# Shaping a Minibinder for a TetR/AcrR Family Regulator

The target is a TetR/AcrR family transcriptional regulator from Actinomycetes. Its site is a largely helical surface on which charged side chains lie among small and hydrophobic ones.

Target sequence: MSLMARPKEQAARRQELVAAAGRAIVERGVRGLRVKDVAAQAGISAGLVSYYYPDLGDLLVDVHEHSVDRFYWSRMRQVEGVPDSPGRLRALAGGGLPSGPDDELCLMLYELHLHAARDRTHAALMTSLFDREVSLYVMVLQQGEAAGELVLAAPALDVATNAVALEDAYGLHIVARNTRVDPRRARVLLLSYLAQATGADLGSGDELASSARTTPRDAQG

Starting minibinder, 66 residues: SEDQRTARVIRRQIIKFIKRFPLLTPDIKEIYDLMMASFKKLAHGKEGRELFREINEAYRKQWLGL

Structure prediction before any mutation:
């Protein structure tokens, strides 16, 4: 491998290392993570990892910032093109929760956000994600109110803040395999809150899962 | 310093925030003001003024059409 790669190739290599570090975090957590763990995931030498990231802490910050951007962008995409405010709220609620206990992006975000207690930059990234997610809800709530589709029971910022808090709490339970809060149950509870806060009929999440193919997540975890 | 490192990260996050919202509604401005308050606590000295100038440039371009 060339240590003197051109700028475009160096950027691509850094992105590969960020992805590999993310996989290492999902597998091992942040505590005790070492350069060799990233190297193993990337399929390269530890020396080459250290060439691009002499300080592993800088790699962790880049992983966190990339994860924040990925999560936010995926949610924004799910709202784009949805023509009415109840639909946009349903899309936000769906996109804010882990798909299941093995959702890699959510697992990585929870690991990094818990690390925030030890590092101010990671705390700032956690706060930034929170602000960006709250702003998505605020945008949808304001659009819905202006269109006469929603009647807010509290200020838009408060409703949005509570919605994000519920997403974060339910998401933690999902990835921690809490049998009382599976993805379908979490979605139902979140949509119930949003319906109460906005006056919208958001439907029941349980009715979306009425096919006879699977048992509910009330089994032992 | 840790303050300067964190301020650089917050500046990037604020610029990304600005670029994602074509309209500066009152509630979006409220969130922007909260992000700026966090930034200002950490953005000191010459580097802090430079980072602040970069944020203001993004603000003007995105929300003032300048």
């Amino acid at each position: 491998m060339s240590l003197m790669a051109r700028p475009k190739e160096q950027a691509a290599r850094r992105q590969e290392l960020v992805a590999a570090a993310g996989r290492a975090i999902v597998e091992r957590g942040v505590r005790g993570l070492r350069v060799k763990d990233v190297a193993a995931q990337a399929g390269i030498s530890a020396g080459l990892v250290s060439y691009y990231y002499p300080d592993l802490g800088d790699l962790l910050v880049d992983v966190h910032e990339h994860s924040v951007d990925r999560f936010y962008w995926s949610r924004m995409r799910q709202v784009e093109g949805v023509p009415d405010s109840p639909g946009r709220l349903r899309a936000l609620a769906g996109g804010g929760l882990p798909s299941g206990p093995d959702d890699e992006l959510c697992l990585m975000l929870y690991e990094l956000h818990l690390h925030a207690a030890r590092d101010r930059t990671h705390a700032a990234l956690m706060t930034s994600l929170f602000d960006r997610e709250v702003s998505l809800y605020v945008m949808v709530l304001q659009q819905g109110e202006a269109a006469g589709e929603l009647v807010l029971a509290a200020p838009a910022l408060d409703v949005a803040t509570n919605a994000v808090a519920l997403e974060d709490a339910y998401g933690l339970h999902i990835v921690a395999r809490n049998t009382r809060v599976d993805p379908r149950r979490a979605r139902v509870l979140l949509l119930s809150y949003l319906a109460q806060a906005t006056g919208a009929d958001l439907g029941s999440g349980d009715e979306l899962a009425s096919s006879a193919r699977t048992t509910p997540r009330d089994a032992q975890g | 310093s840790e303050d300067q490192r964190t301020a650089r990260v917050i500046r990037r996050q604020i610029i990304k925030f600005i670029k994602r919202f074509p309209l500066l509604t009152p509630d979006i401005k409220e969130i922007y003001d909260l992000m700026m308050a966090s930034f200002k606590k950490l953005a000191h000295g010459k580097e802090g003024r430079e980072l602040f100038r970069e944020i203001n440039e993004a603000y003007r371009k995105q929300w003032l059409g300048l």

Helix 1 of the binder begins beside the target's Asp119, Arg120 and Thr121, crosses Ala124 and Leu125, passes a charged cluster of Glu65, Asp69 and Arg132, and ends at Tyr72 and Trp73. The binder's following loop and helix 2 meet the target around Asp131, Ser135, Gln142 and Leu157.

All structures and binding effects here are computed predictions rather than measurements. Each mutant is made from, and compared with, the baseline, meaning the best design so far.

## The face of helix 1 and its neighbours

The first mutant, T6L with K16H, is predicted to bind far worse than the starting design. The binder's Thr6 hydrogen-bonds to the target's Thr121, while Lys16 forms salt bridges with the target's Glu65 and Asp69. Leucine is bulkier than threonine, and histidine is shorter than lysine and mostly uncharged. Either change could be responsible, and the mutant cannot be placed reliably on the target.

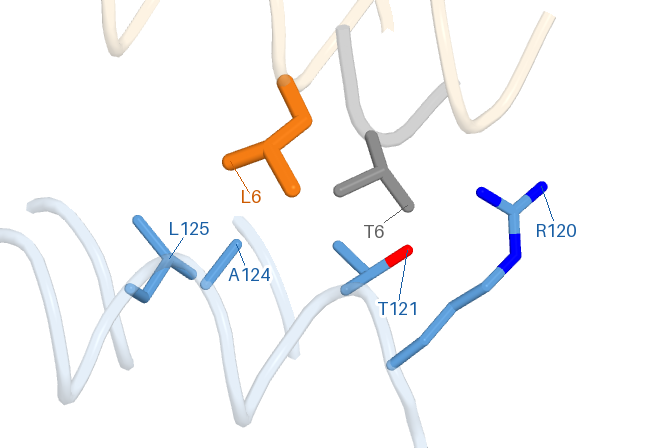
T6L near the target's Arg120, Thr121 and Ala124, with the old side chain gray, the new one orange and target residues blue. Here and below, any dashes link polar atoms that lie close in one sampled model; the description keeps to bonds found in a majority of the models.

With R5Y and Q13S, predicted binding is weaker. Arg5 has salt bridges to the target's Asp58 and Asp119, whereas tyrosine offers a hydrogen bond to Asp58 and contact with Thr121. Ser13 keeps glutamine's hydrogen bonds to the target's Glu65 and Arg132 but no longer rests against Leu125 and Ser128. The binder also shifts, so retaining hydrogen-bond partners need not mean retaining the fit.

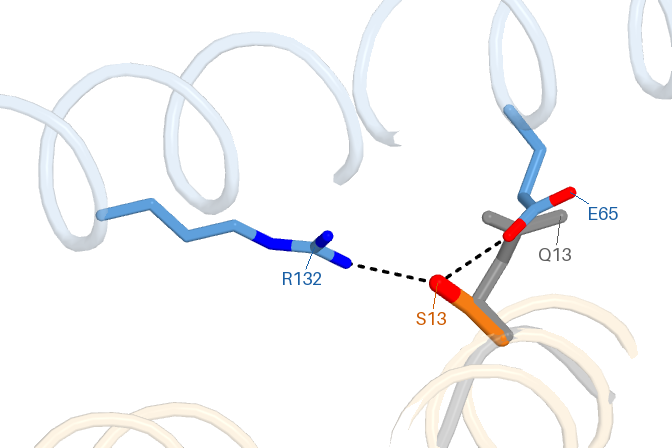
Q13S with the target's Glu65 and Arg132, the old binder overlaid on the new pose.

The pair V9Y and I31N scores far below the baseline. Val9 sits against the target's Thr121 and Leu125, and Ile31, on helix 2, against Asp131, Ser135 and Leu157. No dependable bound structure emerges. Tyrosine may crowd the first patch, or polar asparagine may cover the second poorly.

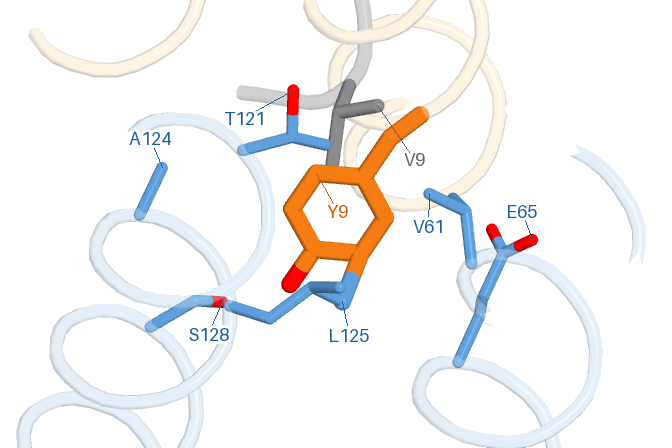
V9Y among the target's Val61, Thr121, Ala124 and Leu125.

Together, R12L and Q13L are predicted to weaken binding greatly. The binder's Arg12 and Gln13 both engage the target's Glu65, by a salt bridge and a hydrogen bond respectively. Leucine can make neither, so the carboxylate would probably be left short of partners, although the mutant's position is too uncertain to show this.

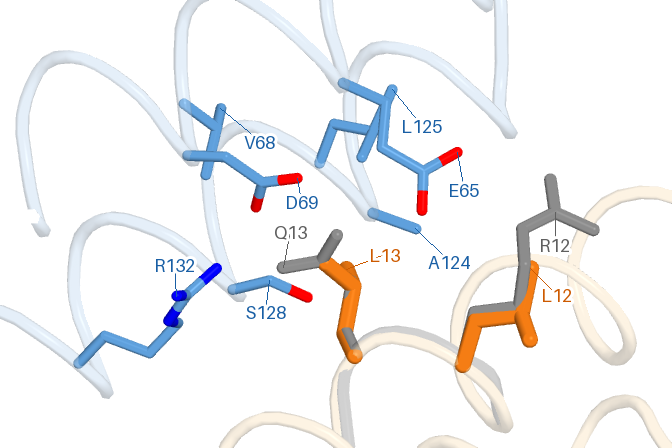
R12L and Q13L, overlaid on the earlier pose, near the target's Glu65, Leu125 and Arg132.

Q13D alone is predicted to bind far worse, and it yields no trustworthy complex. Glutamine's amide both donates and accepts hydrogen bonds, which suits a position between the target's acidic Glu65 and basic Arg132. Aspartate is shorter, cannot donate, and would bring negative charge toward Glu65. The position seems to need both reach and mixed polarity, a combination that serine and leucine also lack.

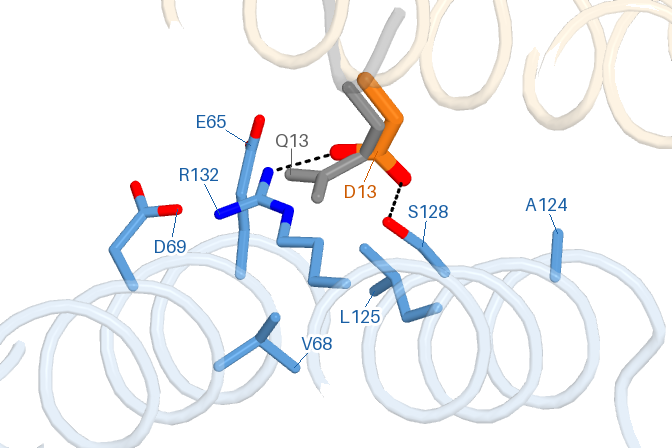
Q13D with the target's Glu65, Asp69, Ser128 and Arg132.

## Around the target's Tyr72 and Arg132

R20E is predicted to bind far better than the starting design. Arg20 lies against the target's Tyr72 and Trp73 without forming a salt bridge. Glutamate stays in touch with Tyr72 and pairs with the target's Arg132, so the gain plausibly comes from replacing a like charge with a complementary one. The binder's Phe21 also exchanges contact with the target's Met139 for Tyr72, and its Glu30 leaves the target's Leu157. This mutant becomes the baseline.

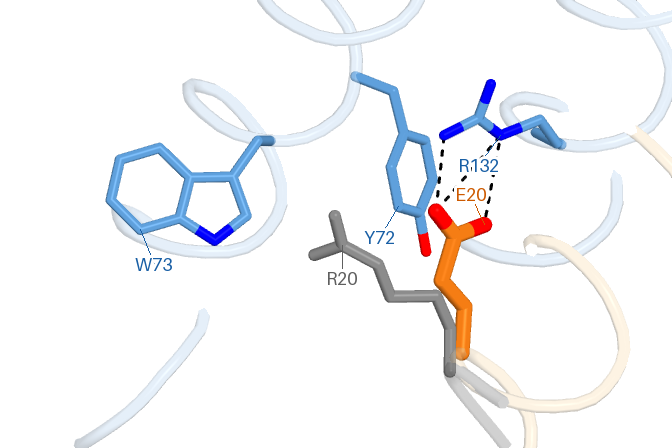
R20E beside the target's Tyr72, Trp73 and Arg132.

Adding F21N and S38D is predicted to strengthen binding. In the binder's loop, Phe21 contacts the target's Tyr72, Arg132, Ser135 and Leu136; asparagine trades these for a hydrogen bond to Ser135. On helix 2, Ser38 has no lasting partner, and aspartate only grazes the target's Thr127. The binder's Ile28 and Glu30 gain contact with Val138 and Leu157 respectively, while its Asp27 leaves Val138. Helix 2 may sit better as a result, though neither mutation can be credited alone. Both join R20E in the baseline.

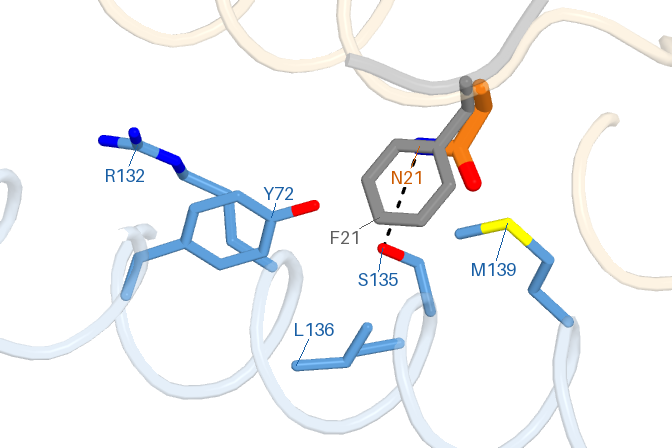
F21N among the target's Tyr72, Arg132, Ser135 and Leu136.

## The two ends of helix 1

Predicted binding is much weaker with T6N and E20L. Asn6 preserves the hydrogen bond to the target's Thr121 but loses threonine's contact with Arg120. Leu20 still lies against the target's Tyr72 and Trp73 and touches Arg132, but cannot form a salt bridge. The binder's Asn21 also loses its bond to Ser135. The missing charge pair is a likely contributor, and Asn6 may add to the cost.

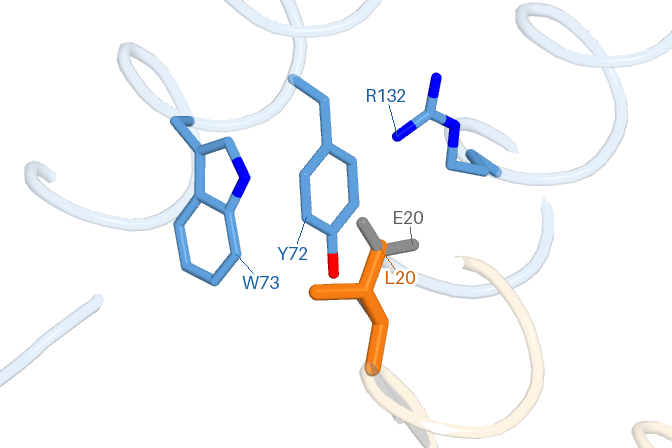
E20L with the target's Tyr72, Trp73 and Arg132.

A mutant carrying R5F and I31N scores far below the baseline. Phe5 gives up the salt bridge to the target's Asp119 and leans on Val61 and Thr121. Asn31 hydrogen-bonds to the backbone of the target's Asp131 but loses isoleucine's contacts with Ser135 and Leu157. Both mutants containing I31N fare badly, which suggests that hydrophobic bulk matters here, though neither isolates it.

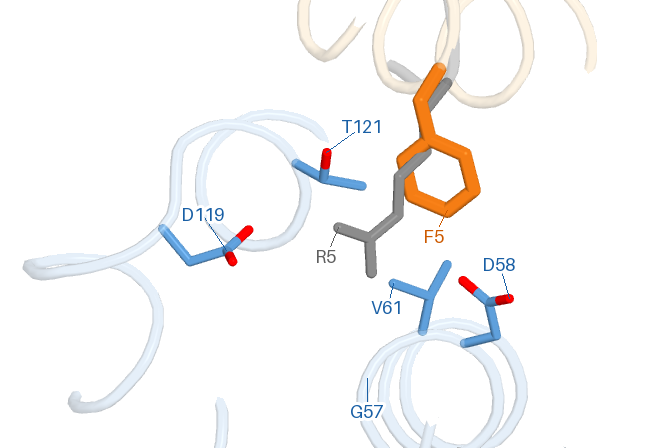
R5F near the target's Asp58, Val61, Asp119 and Thr121.

R5I with I10V leaves predicted binding about the same. Ile5 lacks the bridge to the target's Asp119 and only brushes Thr121, while shortening Ile10 to valine loosens its contact with the target's Ala124. The Arg5 salt bridge therefore appears dispensable, perhaps because water competes for charges near the edge of an interface. The baseline is retained.

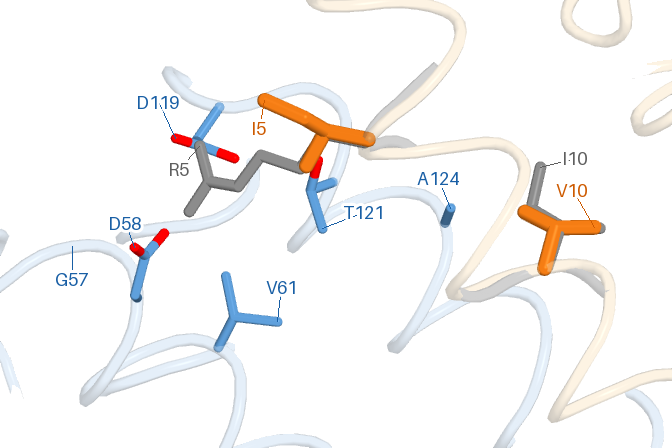
R5I and I10V with the target's Asp58, Asp119, Thr121 and Ala124.

## Helix 2 and the flanks of the site

D38E scores about level with the baseline. Asp38 makes only a glancing contact with the target's Thr127, and the longer glutamate finds no consistent partner. With the charge conserved and so little contact at stake, there seems to be little to gain or lose.

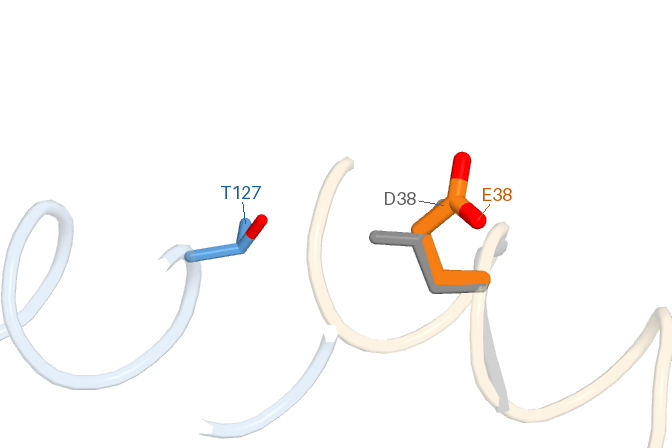
D38E beside the target's Thr127.

The combination of D3A and I10L is predicted to bind about as well as the baseline. Ala3 loses aspartate's salt bridge to the target's Arg120, and Leu10 rests on the target's Ala124 as isoleucine does. Unless the two effects cancel, this outlying charge pair adds little, and position 10 accepts several aliphatic shapes.

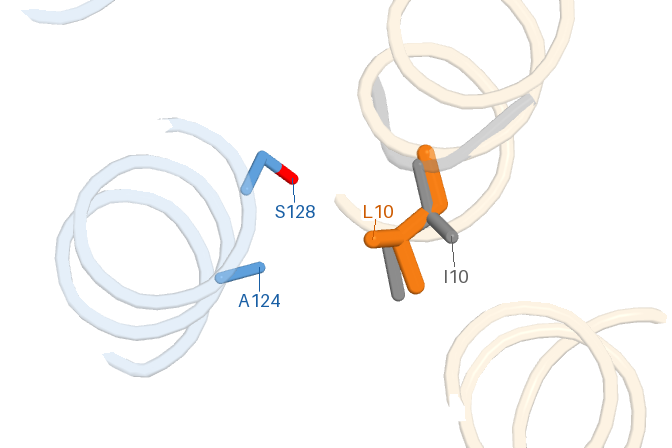
I10L next to the target's Ala124 and Ser128.

Predicted binding hardly changes with D27E and L42V. Glu27 keeps aspartate's hydrogen bond to the target's Gln142, so either length of acidic side chain can apparently reach it. Leu42 only skims the target's Arg120, and valine loses that slight contact. The baseline still carries just R20E, F21N and S38D.

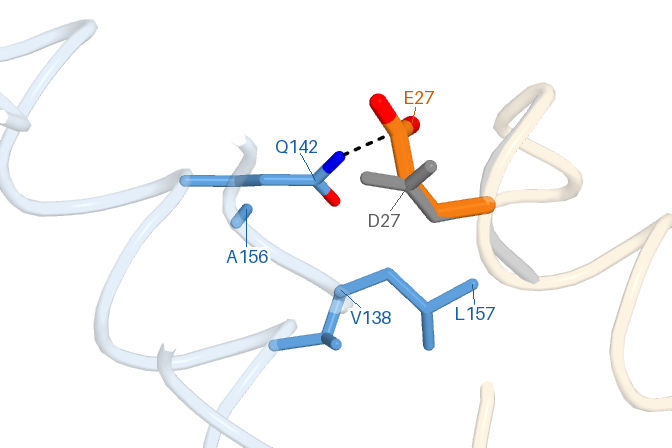
D27E near the target's Val138, Gln142 and Leu157.

## Beside the target's Arg132 and Arg120

The single mutation E20M is predicted to weaken binding. Methionine retains contact with the target's Tyr72 but loses both Trp73 and the salt bridge to Arg132. Arginine, leucine, methionine and glutamate all reach Tyr72 from this position, yet only glutamate pairs with Arg132. Negative charge is thus the likeliest source of its advantage.

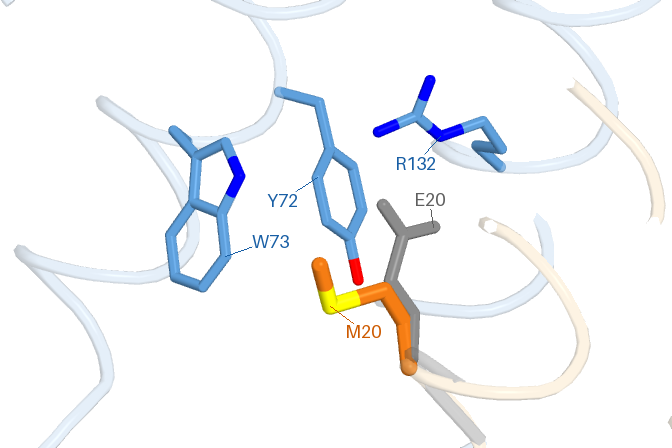
E20M beside the target's Tyr72, Trp73 and Arg132.

R11Q with L42V has no appreciable effect on predicted binding. Neither arginine nor glutamine at binder position 11 holds a contact with the target, and Val42 again gives up only a faint touch on the target's Arg120. Both positions appear to lie outside the working interface, and neither mutation is kept.

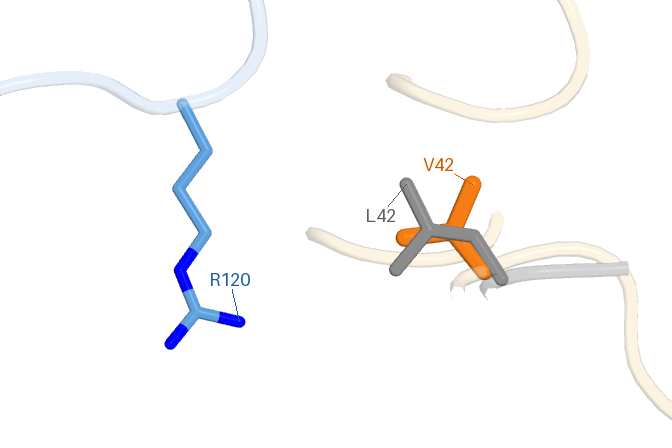
L42V and the target's Arg120.

## Around the target's Thr121

T6V scores on a par with the baseline. Valine has nearly the shape of threonine and preserves its contacts with the target's Arg120 and Thr121, but has no hydroxyl for the hydrogen bond to Thr121. Shape may matter more than that bond, although a new salt bridge between the binder's Glu2 and the target's Arg120 could be compensating. Thr6 stays.

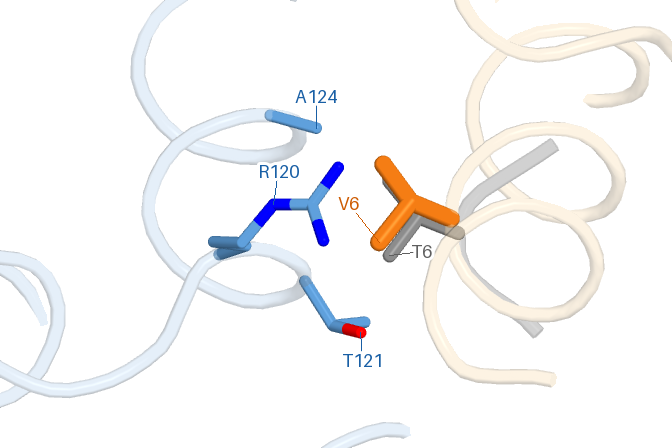
T6V among the target's Arg120, Thr121 and Ala124.

With T6E, predicted binding is far weaker. Threonine fits against the target's Arg120 and Thr121, whereas the glutamate mutant has no reliably modelled position. A long, charged side chain may be hard to accommodate here, particularly near the target's Asp119. A preference for small, beta-branched residues would also fit the poor results of the double mutants containing Leu6 and Asn6.

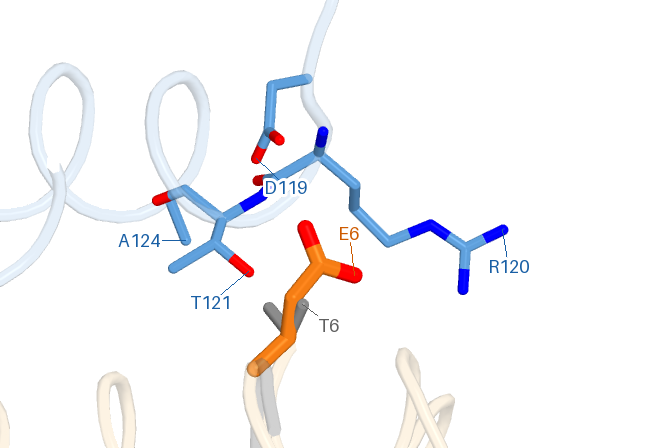
T6E, overlaid on the earlier pose, near the target's Asp119, Arg120 and Thr121.

R5K with L42V leaves predicted binding essentially unchanged. Lys5 forms a salt bridge with the target's Asp58 in place of arginine's bridge to Asp119, and Val42 once more falls short of the target's Arg120. One acidic partner seems to serve as well as the other, and the baseline stands.

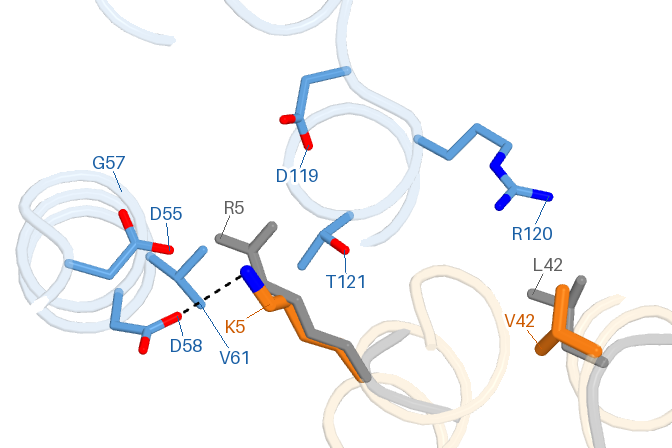
R5K and L42V with the target's Asp58, Asp119 and Arg120.

## The whole interface

The best design overall carries R20E, F21N and S38D. It is predicted to bind far better than the starting design, and its interface is modelled with confidence.

Final sequence: SEDQRTARVIRRQIIKFIKENPLLTPDIKEIYDLMMADFKKLAHGKEGRELFREINEAYRKQWLGL

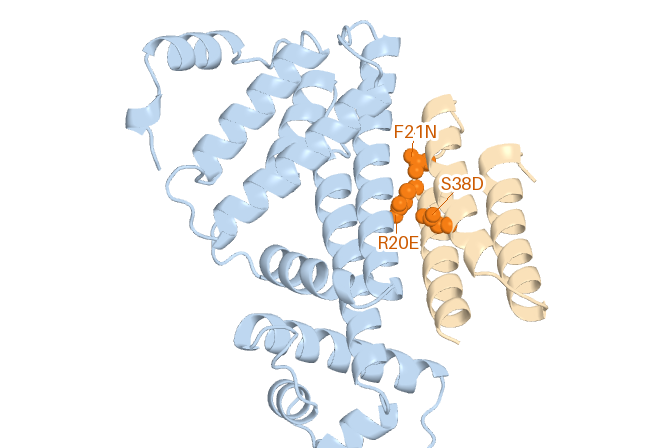
The final complex, with the target pale blue, the binder pale orange and the side chains changed by R20E, F21N and S38D as orange spheres.

The predictions favor a binder whose first helix matches the target's alternating shapes and charges. Single mutations give the clearest guidance: a small, beta-branched threonine or valine at position 6 against the target's Thr121, glutamine at 13 between Glu65 and Arg132, and glutamate at 20 to pair with Arg132. Acidic residues are best avoided at 6 and 13, as are positive or nonpolar ones at 20.

Paired mutations give less certain guidance. They favor keeping the binder's compact Val9 and hydrophobic Ile31, along with Arg12 and Lys16 opposite the target's acidic patch at Glu65 and Asp69. They also favor Asn21, bonded to the target's Ser135, in combination with an acidic residue at 38.

Binder positions 3, 10, 11, 27 and 42 tolerate the substitutions tried. Position 5 accepts lysine or isoleucine, though aromatic residues there appear only in mutants predicted to bind worse. A salt bridge is therefore no guarantee of importance: those near the start of helix 1 seem optional, while the one to the target's Arg132 accompanies the largest predicted gain.